# Side chains at an interface: a minibinder for a PF08974 domain protein

Let's begin with a methionine. It sat on a strand of our target, a bacterial PF08974 domain protein, where the starting binder both paired with its backbone and surrounded it with hydrophobic side chains.

Here is the target: MWDALHFVLTGVSSSKPIKNNPFSEAVVGVSFIEGVEEFISYTEKSRIKDIVFALDHFDIEKVMENFSMKECKQANIYPDIWTYEEETDEIKEELMDYFQNLKDFYKKILEVNGNVMVTIC

And here is the starting minibinder, 67 residues long: SSLEEMFEELVDKLAERLAEKHGEEAGEELAERLREAFEEQGNMPGDILFGFSDDEELRDLILKLID

Predicted starting complex, target first:
Amino acid sequence: MWDALHFVLTGVSSSKPIKNNPFSEAVVGVSFIEGVEEFISYTEKSRIKDIVFALDHFDIEKVMENFSMKECKQANIYPDIWTYEEETDEIKEELMDYFQNLKDFYKKILEVNGNVMVTIC
Amino acid sequence: SSLEEMFEELVDKLAERLAEKHGEEAGEELAERLREAFEEQGNMPGDILFGFSDDEELRDLILKLID
Repeated sequence: MWDALHFVLTGVSSSKPIKNNPFSEAVVGVSFIEGVEEFISYTEKSRIKDIVFALDHFDIEKVMENFSMKECKQANIYPDIWTYEEETDEIKEELMDYFQNLKDFYKKILEVNGNVMVTIC
Repeated sequence: SSLEEMFEELVDKLAERLAEKHGEEAGEELAERLREAFEEQGNMPGDILFGFSDDEELRDLILKLID
């Protein structure tokens, strides 16, 4: 669901990370490790405050009122679940849970003045 | 597999990559420091976030991976 959350937060797929955008950075990270098969990113502690501020001031409930399975399908958002219209409410709930868990994680990292690595299968 | 196994897999891959660029000792040092620096873990479907402490030596090793 990381791709769908990136799309909800930024309007584009996570396949196109947005430099200097704390919403994109929160999902996929700032700096990418090359030469490995897996997706791995690194975010220095200096960026965490801006990420937390952005997530904390994002009205996910308001944005999700206009959530569209069709828009996700048209944007080729991973995974390809967007034709299962009967699952819309469950998918929206999962995205809102994902967002809250992501926000809680970054707040904990800010508290310990830590750095972050993200790995995406 | 457990979250511990996924973290160890991440560590092993980073150490291997750094060893390719800068030698086995650098890779082994990265692995050791990253394991010691682990602070917090976030787990979402399909991705894993690891938080780790401030360590200038670890930061220097990670920057070599990016460059």

Every structure and binding outcome I describe was predicted by computer, not measured. Each step mutated the best design so far, and mutations were carried forward only where I say so.

## Leu14Phe/Gly46Leu

The Leu14Phe/Gly46Leu variant was predicted to bind far less avidly than the starting design. Leu14, in the binder's first helix, had nestled against target Ile33, Ile40 and Met117, while loop residue Gly46 had bonded to the backbone of target Cys121. The variant could not be placed reliably, so this step alone could not tell us what was disrupted.

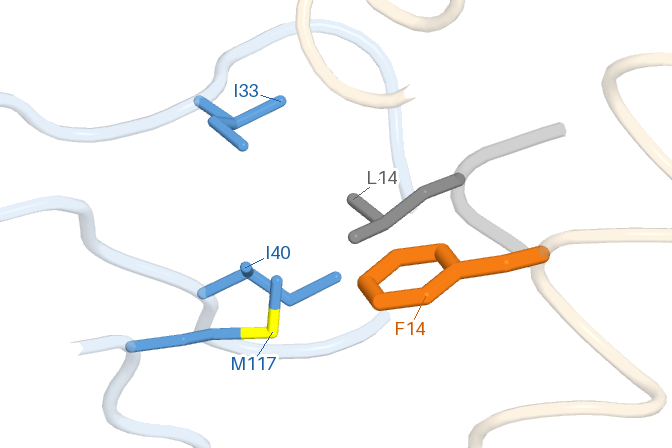
Leu14Phe, with the old side chain gray, the new one orange, and target Ile33, Ile40 and Met117 blue. Throughout, dashed lines are the polar contacts of just the one model drawn; some don't hold up in repeat predictions, and the text doesn't count them.

## Arg17Lys

Arg17Lys rendered the binder far less potent in predicted binding. Both side chains reached from the first helix to target Gly35 and Val36, but only arginine hydrogen-bonded to the backbone of target Glu34. Lysine kept the charge, so arginine's reach and branched, hydrogen-donating tip probably mattered.

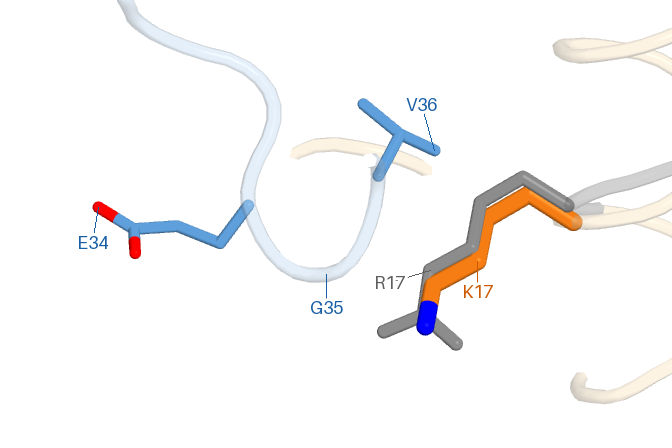
Arg17Lys beside target Glu34, Gly35 and Val36.

## Pro45Ile

When Pro45Ile was introduced, the modelled complex was weaker. This loop proline had only grazed the target, whereas isoleucine lay against target Asn101, Leu102 and Phe105. Next door, however, binder Met44 lost target Tyr98 and Asn101. The new packing apparently came at a neighbour's expense.

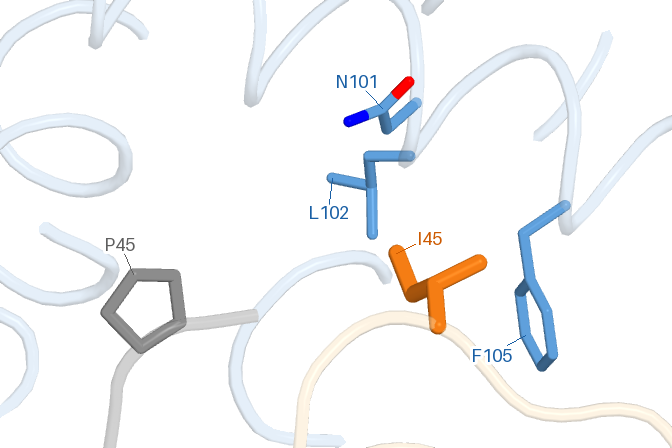
Pro45Ile near target Asn101, Leu102 and Phe105, with the old binder laid onto the new pose.

## Gly46Leu

Computationally, the binder carrying Gly46Leu bound unfavorably compared with the best design so far. Leucine touched target Tyr98, but the backbone bond to target Cys121 disappeared, as did binder Asp47's hydrogen bond to that tyrosine. The loop may need glycine's flexibility. The earlier pair had fared worse still, suggesting that Leu14Phe added its own harm.

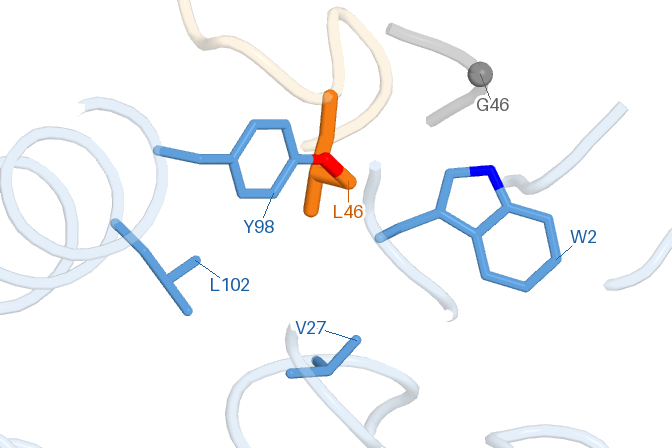
Gly46Leu near target Trp2, Val27, Tyr98 and Leu102, with the old binder laid onto the new pose.

## Asp54Phe

Asp54Phe yielded a binder expected to grip much less firmly. The loop aspartate had formed a salt bridge with target Lys45. Phenylalanine settled instead along target Asn115, Val116 and Met117, the pose shifted, and binder Leu14 left target Ile33 and Met117. That charge pair may have helped hold the binder in register.

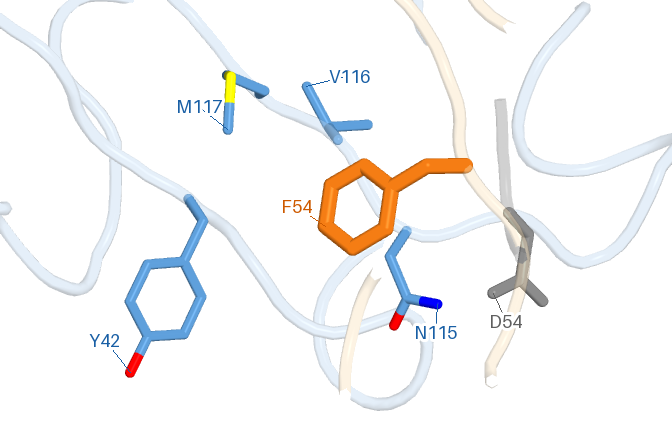
Asp54Phe near target Tyr42, Asn115, Val116 and Met117, with the old binder laid onto the new pose.

## Ile66Val

Ile66Val strengthened predicted binding and was carried forward. In the binder's third helix, isoleucine had touched target Ser31 and Tyr42; valine met Ser31, Phe32 and Ile33. Binder Leu65 also gained a backbone hydrogen bond with target Glu34. Perhaps the shorter side chain let the helix end settle closer.

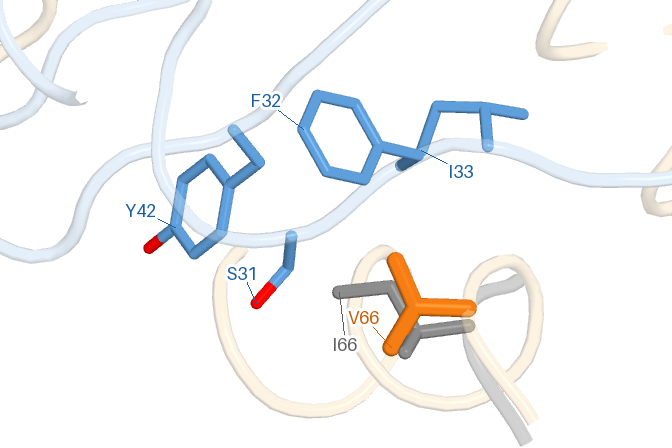
Ile66Val among target Ser31, Phe32, Ile33 and Tyr42.

## Ile48Ala/Leu63Arg

The Ile48Ala/Leu63Arg variant was predicted to bind more avidly than the best design so far, and both mutations stayed. In the binder's second strand, alanine preserved the backbone bond to target Thr119. In the third helix, Leu63 had scarcely reached target Glu44, while arginine formed a salt bridge with it. That is an attractive explanation, but neither mutation was tested alone.

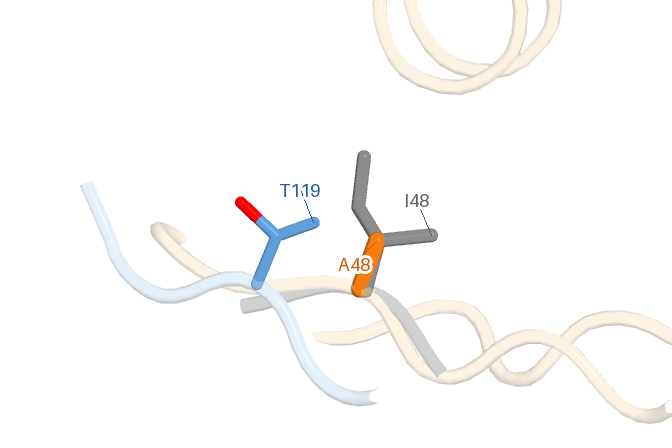
Ile48Ala opposite target Thr119.

## Lys13His/Leu49Val

Lys13His/Leu49Val made the binder much less potent in modelled binding. In the first helix, histidine traded lysine's salt bridge with target Glu38 for a hydrogen bond. In the second strand, Leu49 had occupied a hydrophobic pocket of target Leu102, Phe105, Tyr106 and Val118; the shorter valine missed Leu102 and Tyr106. Either loss could have contributed.

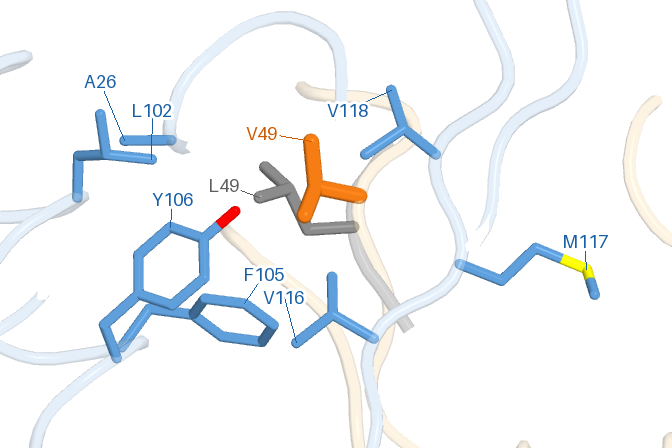
Leu49Val facing target Leu102, Phe105, Tyr106 and Val118.

## Ser53Pro

With Ser53Pro, the computed complex was weaker. Neither residue at this loop position made much contact near target Asn115, yet binder Glu40 lost target Phe105 and its salt bridge with target Lys108. Proline's rigid backbone may have disturbed the adjoining strand, though the local contacts offered no explanation.

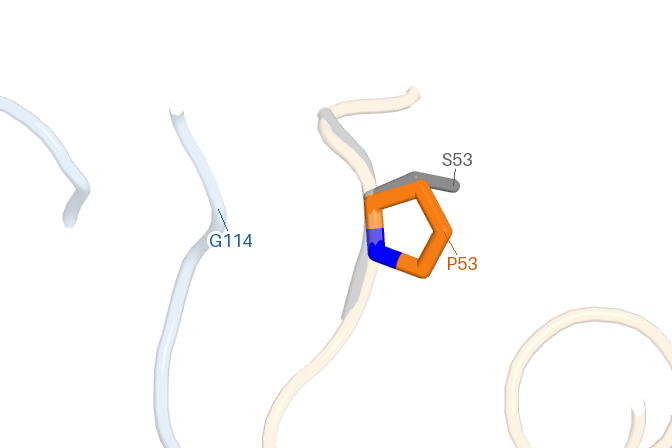
Ser53Pro beside target Gly114.

## Glu40His

Computationally, the binder carrying Glu40His bound comparably to the best design so far, and the mutation was not kept. This first-strand position gave up target Phe105 and the Lys108 salt bridge, resting on target Ile109 instead. Either the bridge was worth little or the new packing compensated.

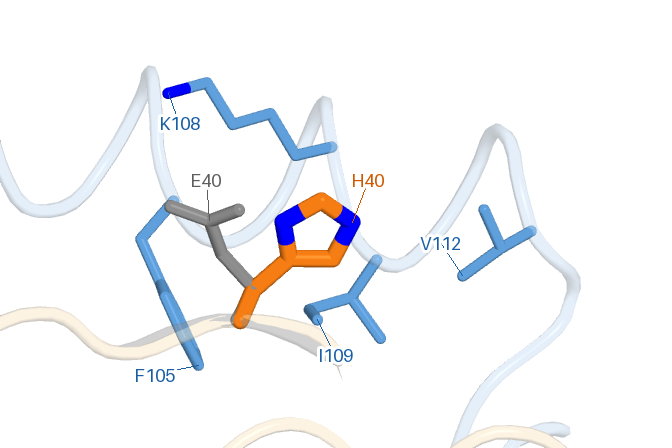
Glu40His near target Phe105, Lys108, Ile109 and Val112.

## Arg17Lys/Ala48Val

Arg17Lys/Ala48Val gave a binder predicted to grip less firmly. Valine maintained the strand's bond to target Thr119. Lysine again missed the backbone of target Glu34, and binder Leu65 lost its bond there too. Given its earlier showing alone, Arg17Lys was the likelier cause.

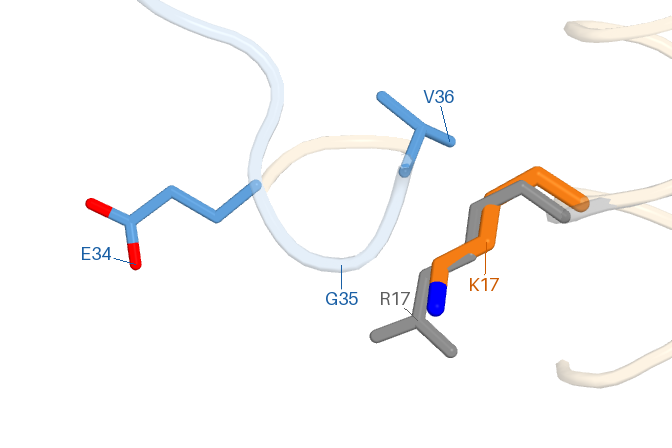
Arg17Lys against target Glu34, Gly35 and Val36.

## Leu10Ile/Ile62Leu

Leu10Ile/Ile62Leu greatly weakened predicted binding. These positions, in the binder's first and third helices, still touched target Ile40 and Tyr42 respectively, but both let go of Met117, our opening methionine. Each swap merely moved a branch point, so shape seemed to matter beyond hydrophobicity, although we cannot divide the blame.

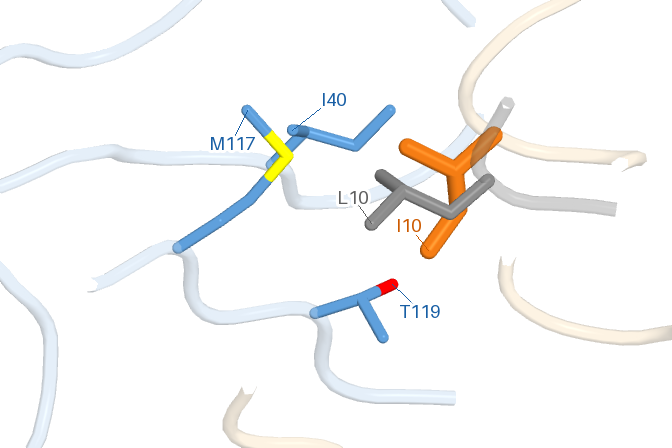
Leu10Ile beside target Ile40, Met117 and Thr119.

## Lys13Glu/Phe50Lys

The Lys13Glu/Phe50Lys variant was expected to bind far less avidly. Glutamate put a negative charge beside target Glu38, where lysine had made a salt bridge. On the second strand, Lys50 retained the backbone bond to target Met117 but lost phenylalanine's contact with target Thr119. Repulsion and lost packing were both plausible causes.

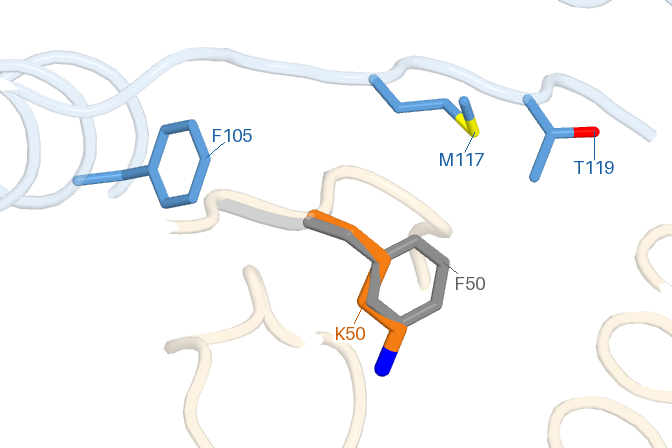
Phe50Lys near target Phe105, Met117 and Thr119.

## Asp47Gln

Asp47Gln rendered the binder more potent in predicted binding, and it was kept. In the second strand, aspartate had hydrogen-bonded to target Tyr98 and touched Ile120. Glutamine gave up that bond, kept Ile120, reached target Trp2 and Val118, and bonded to the backbone of target Val27. A longer, neutral side chain able to donate hydrogen bonds probably suited this largely nonpolar corner.

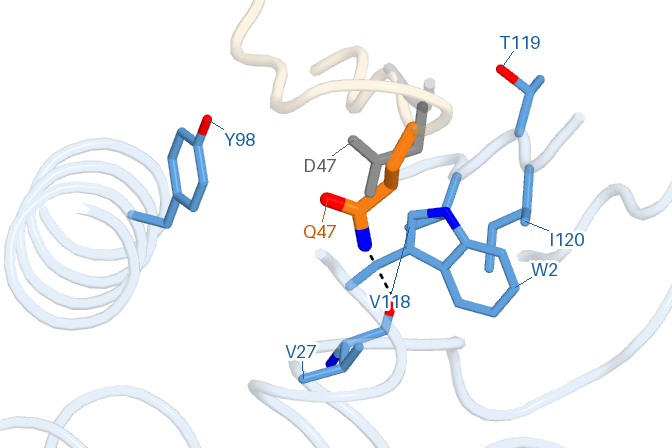
Asp47Gln among target Trp2, Val27, Tyr98, Val118 and Ile120.

## Leu49Ile/Ser53Pro

When Leu49Ile/Ser53Pro was introduced, the modelled complex was far weaker. Like valine before it, isoleucine lost target Leu102 and Tyr106, while proline stayed at the fringe. Ser53Pro alone had cost less in an earlier design, suggesting that this pocket disfavored side chains branching close to the backbone.

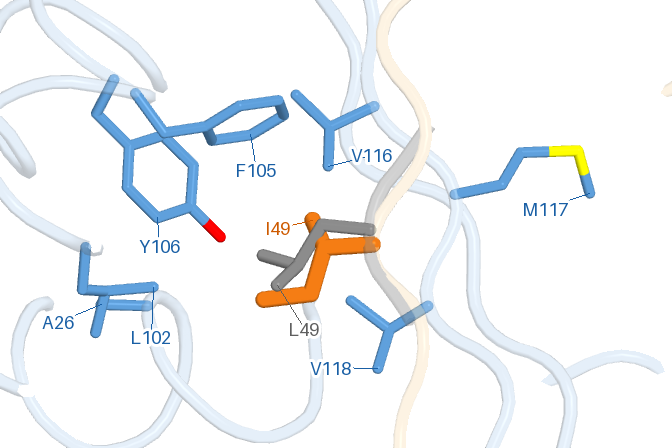
Leu49Ile facing target Leu102, Phe105, Tyr106 and Val118.

## Phe52Trp

Computationally, the binder carrying Phe52Trp bound very unfavorably compared with the best design so far. This second-strand position kept its backbone bond to target Asn115 and its contact with Met117, so the local contacts did not explain the drop. Farther away, binder Glu40 lost target Phe105 and Lys108, hinting that the larger ring had displaced the strands.

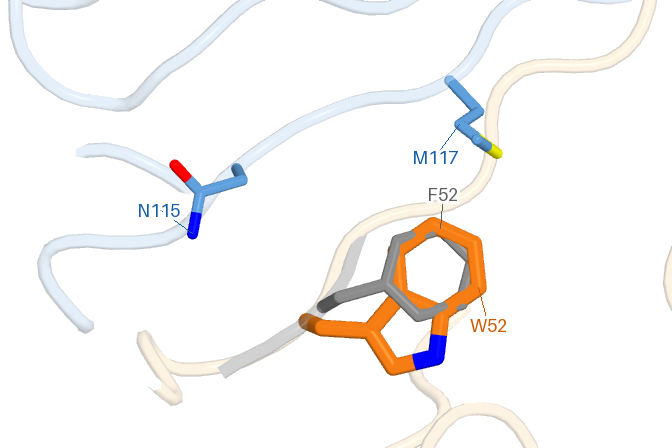
Phe52Trp beside target Asn115 and Met117.

## Asp47Gln/Ile48Ala/Leu63Arg/Ile66Val

The best design overall carried Asp47Gln/Ile48Ala/Leu63Arg/Ile66Val. It was predicted to bind far better than the start, with a confidently modelled interface.

Here is its sequence: SSLEEMFEELVDKLAERLAEKHGEEAGEELAERLREAFEEQGNMPGQALFGFSDDEELRDLIRKLVD

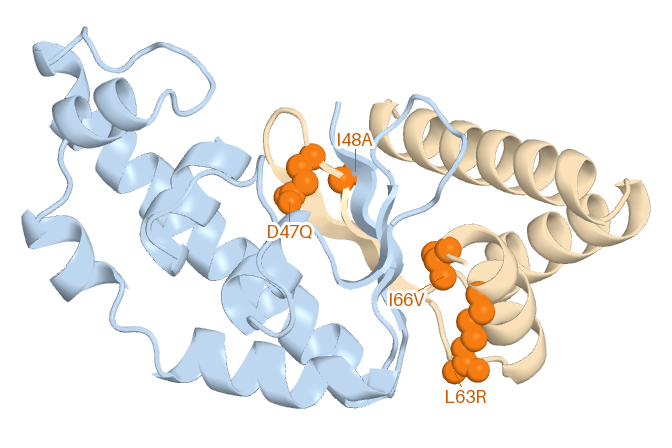
The whole final complex, with the target pale blue, the binder pale orange, and side chains that differ from the start as orange spheres.

So what did this target want? The predictions favored a binder whose residues 46 to 52 paired backbones with target Cys121, Thr119, Met117 and Asn115. Along that stretch they preferred flexible glycine at 46, neutral glutamine at 47, pocket-filling leucine at 49 and phenylalanine at 50 and 52, while alanine sufficed at 48.

Around it, they favored hydrophobic Leu10, Leu14 and Ile62 over target Met117, a compact valine at 66, and Arg17 reaching the backbone of target Glu34. Binder Lys13, Asp54 and Arg63 complemented the charges of target Glu38, Lys45 and Glu44. Remember that the evidence for binder positions 10, 13, 14, 48, 49, 50, 62 and 63 came only from paired mutations.

The predictions argued against extra bulk at 46 or 52, isoleucine at 45, proline at 53, altered branching in the hydrophobic contacts, and giving up the charge pairs at 13 and 54. Above all, they disfavored new hydrophobic contacts that came at the cost of those already holding the binder in place.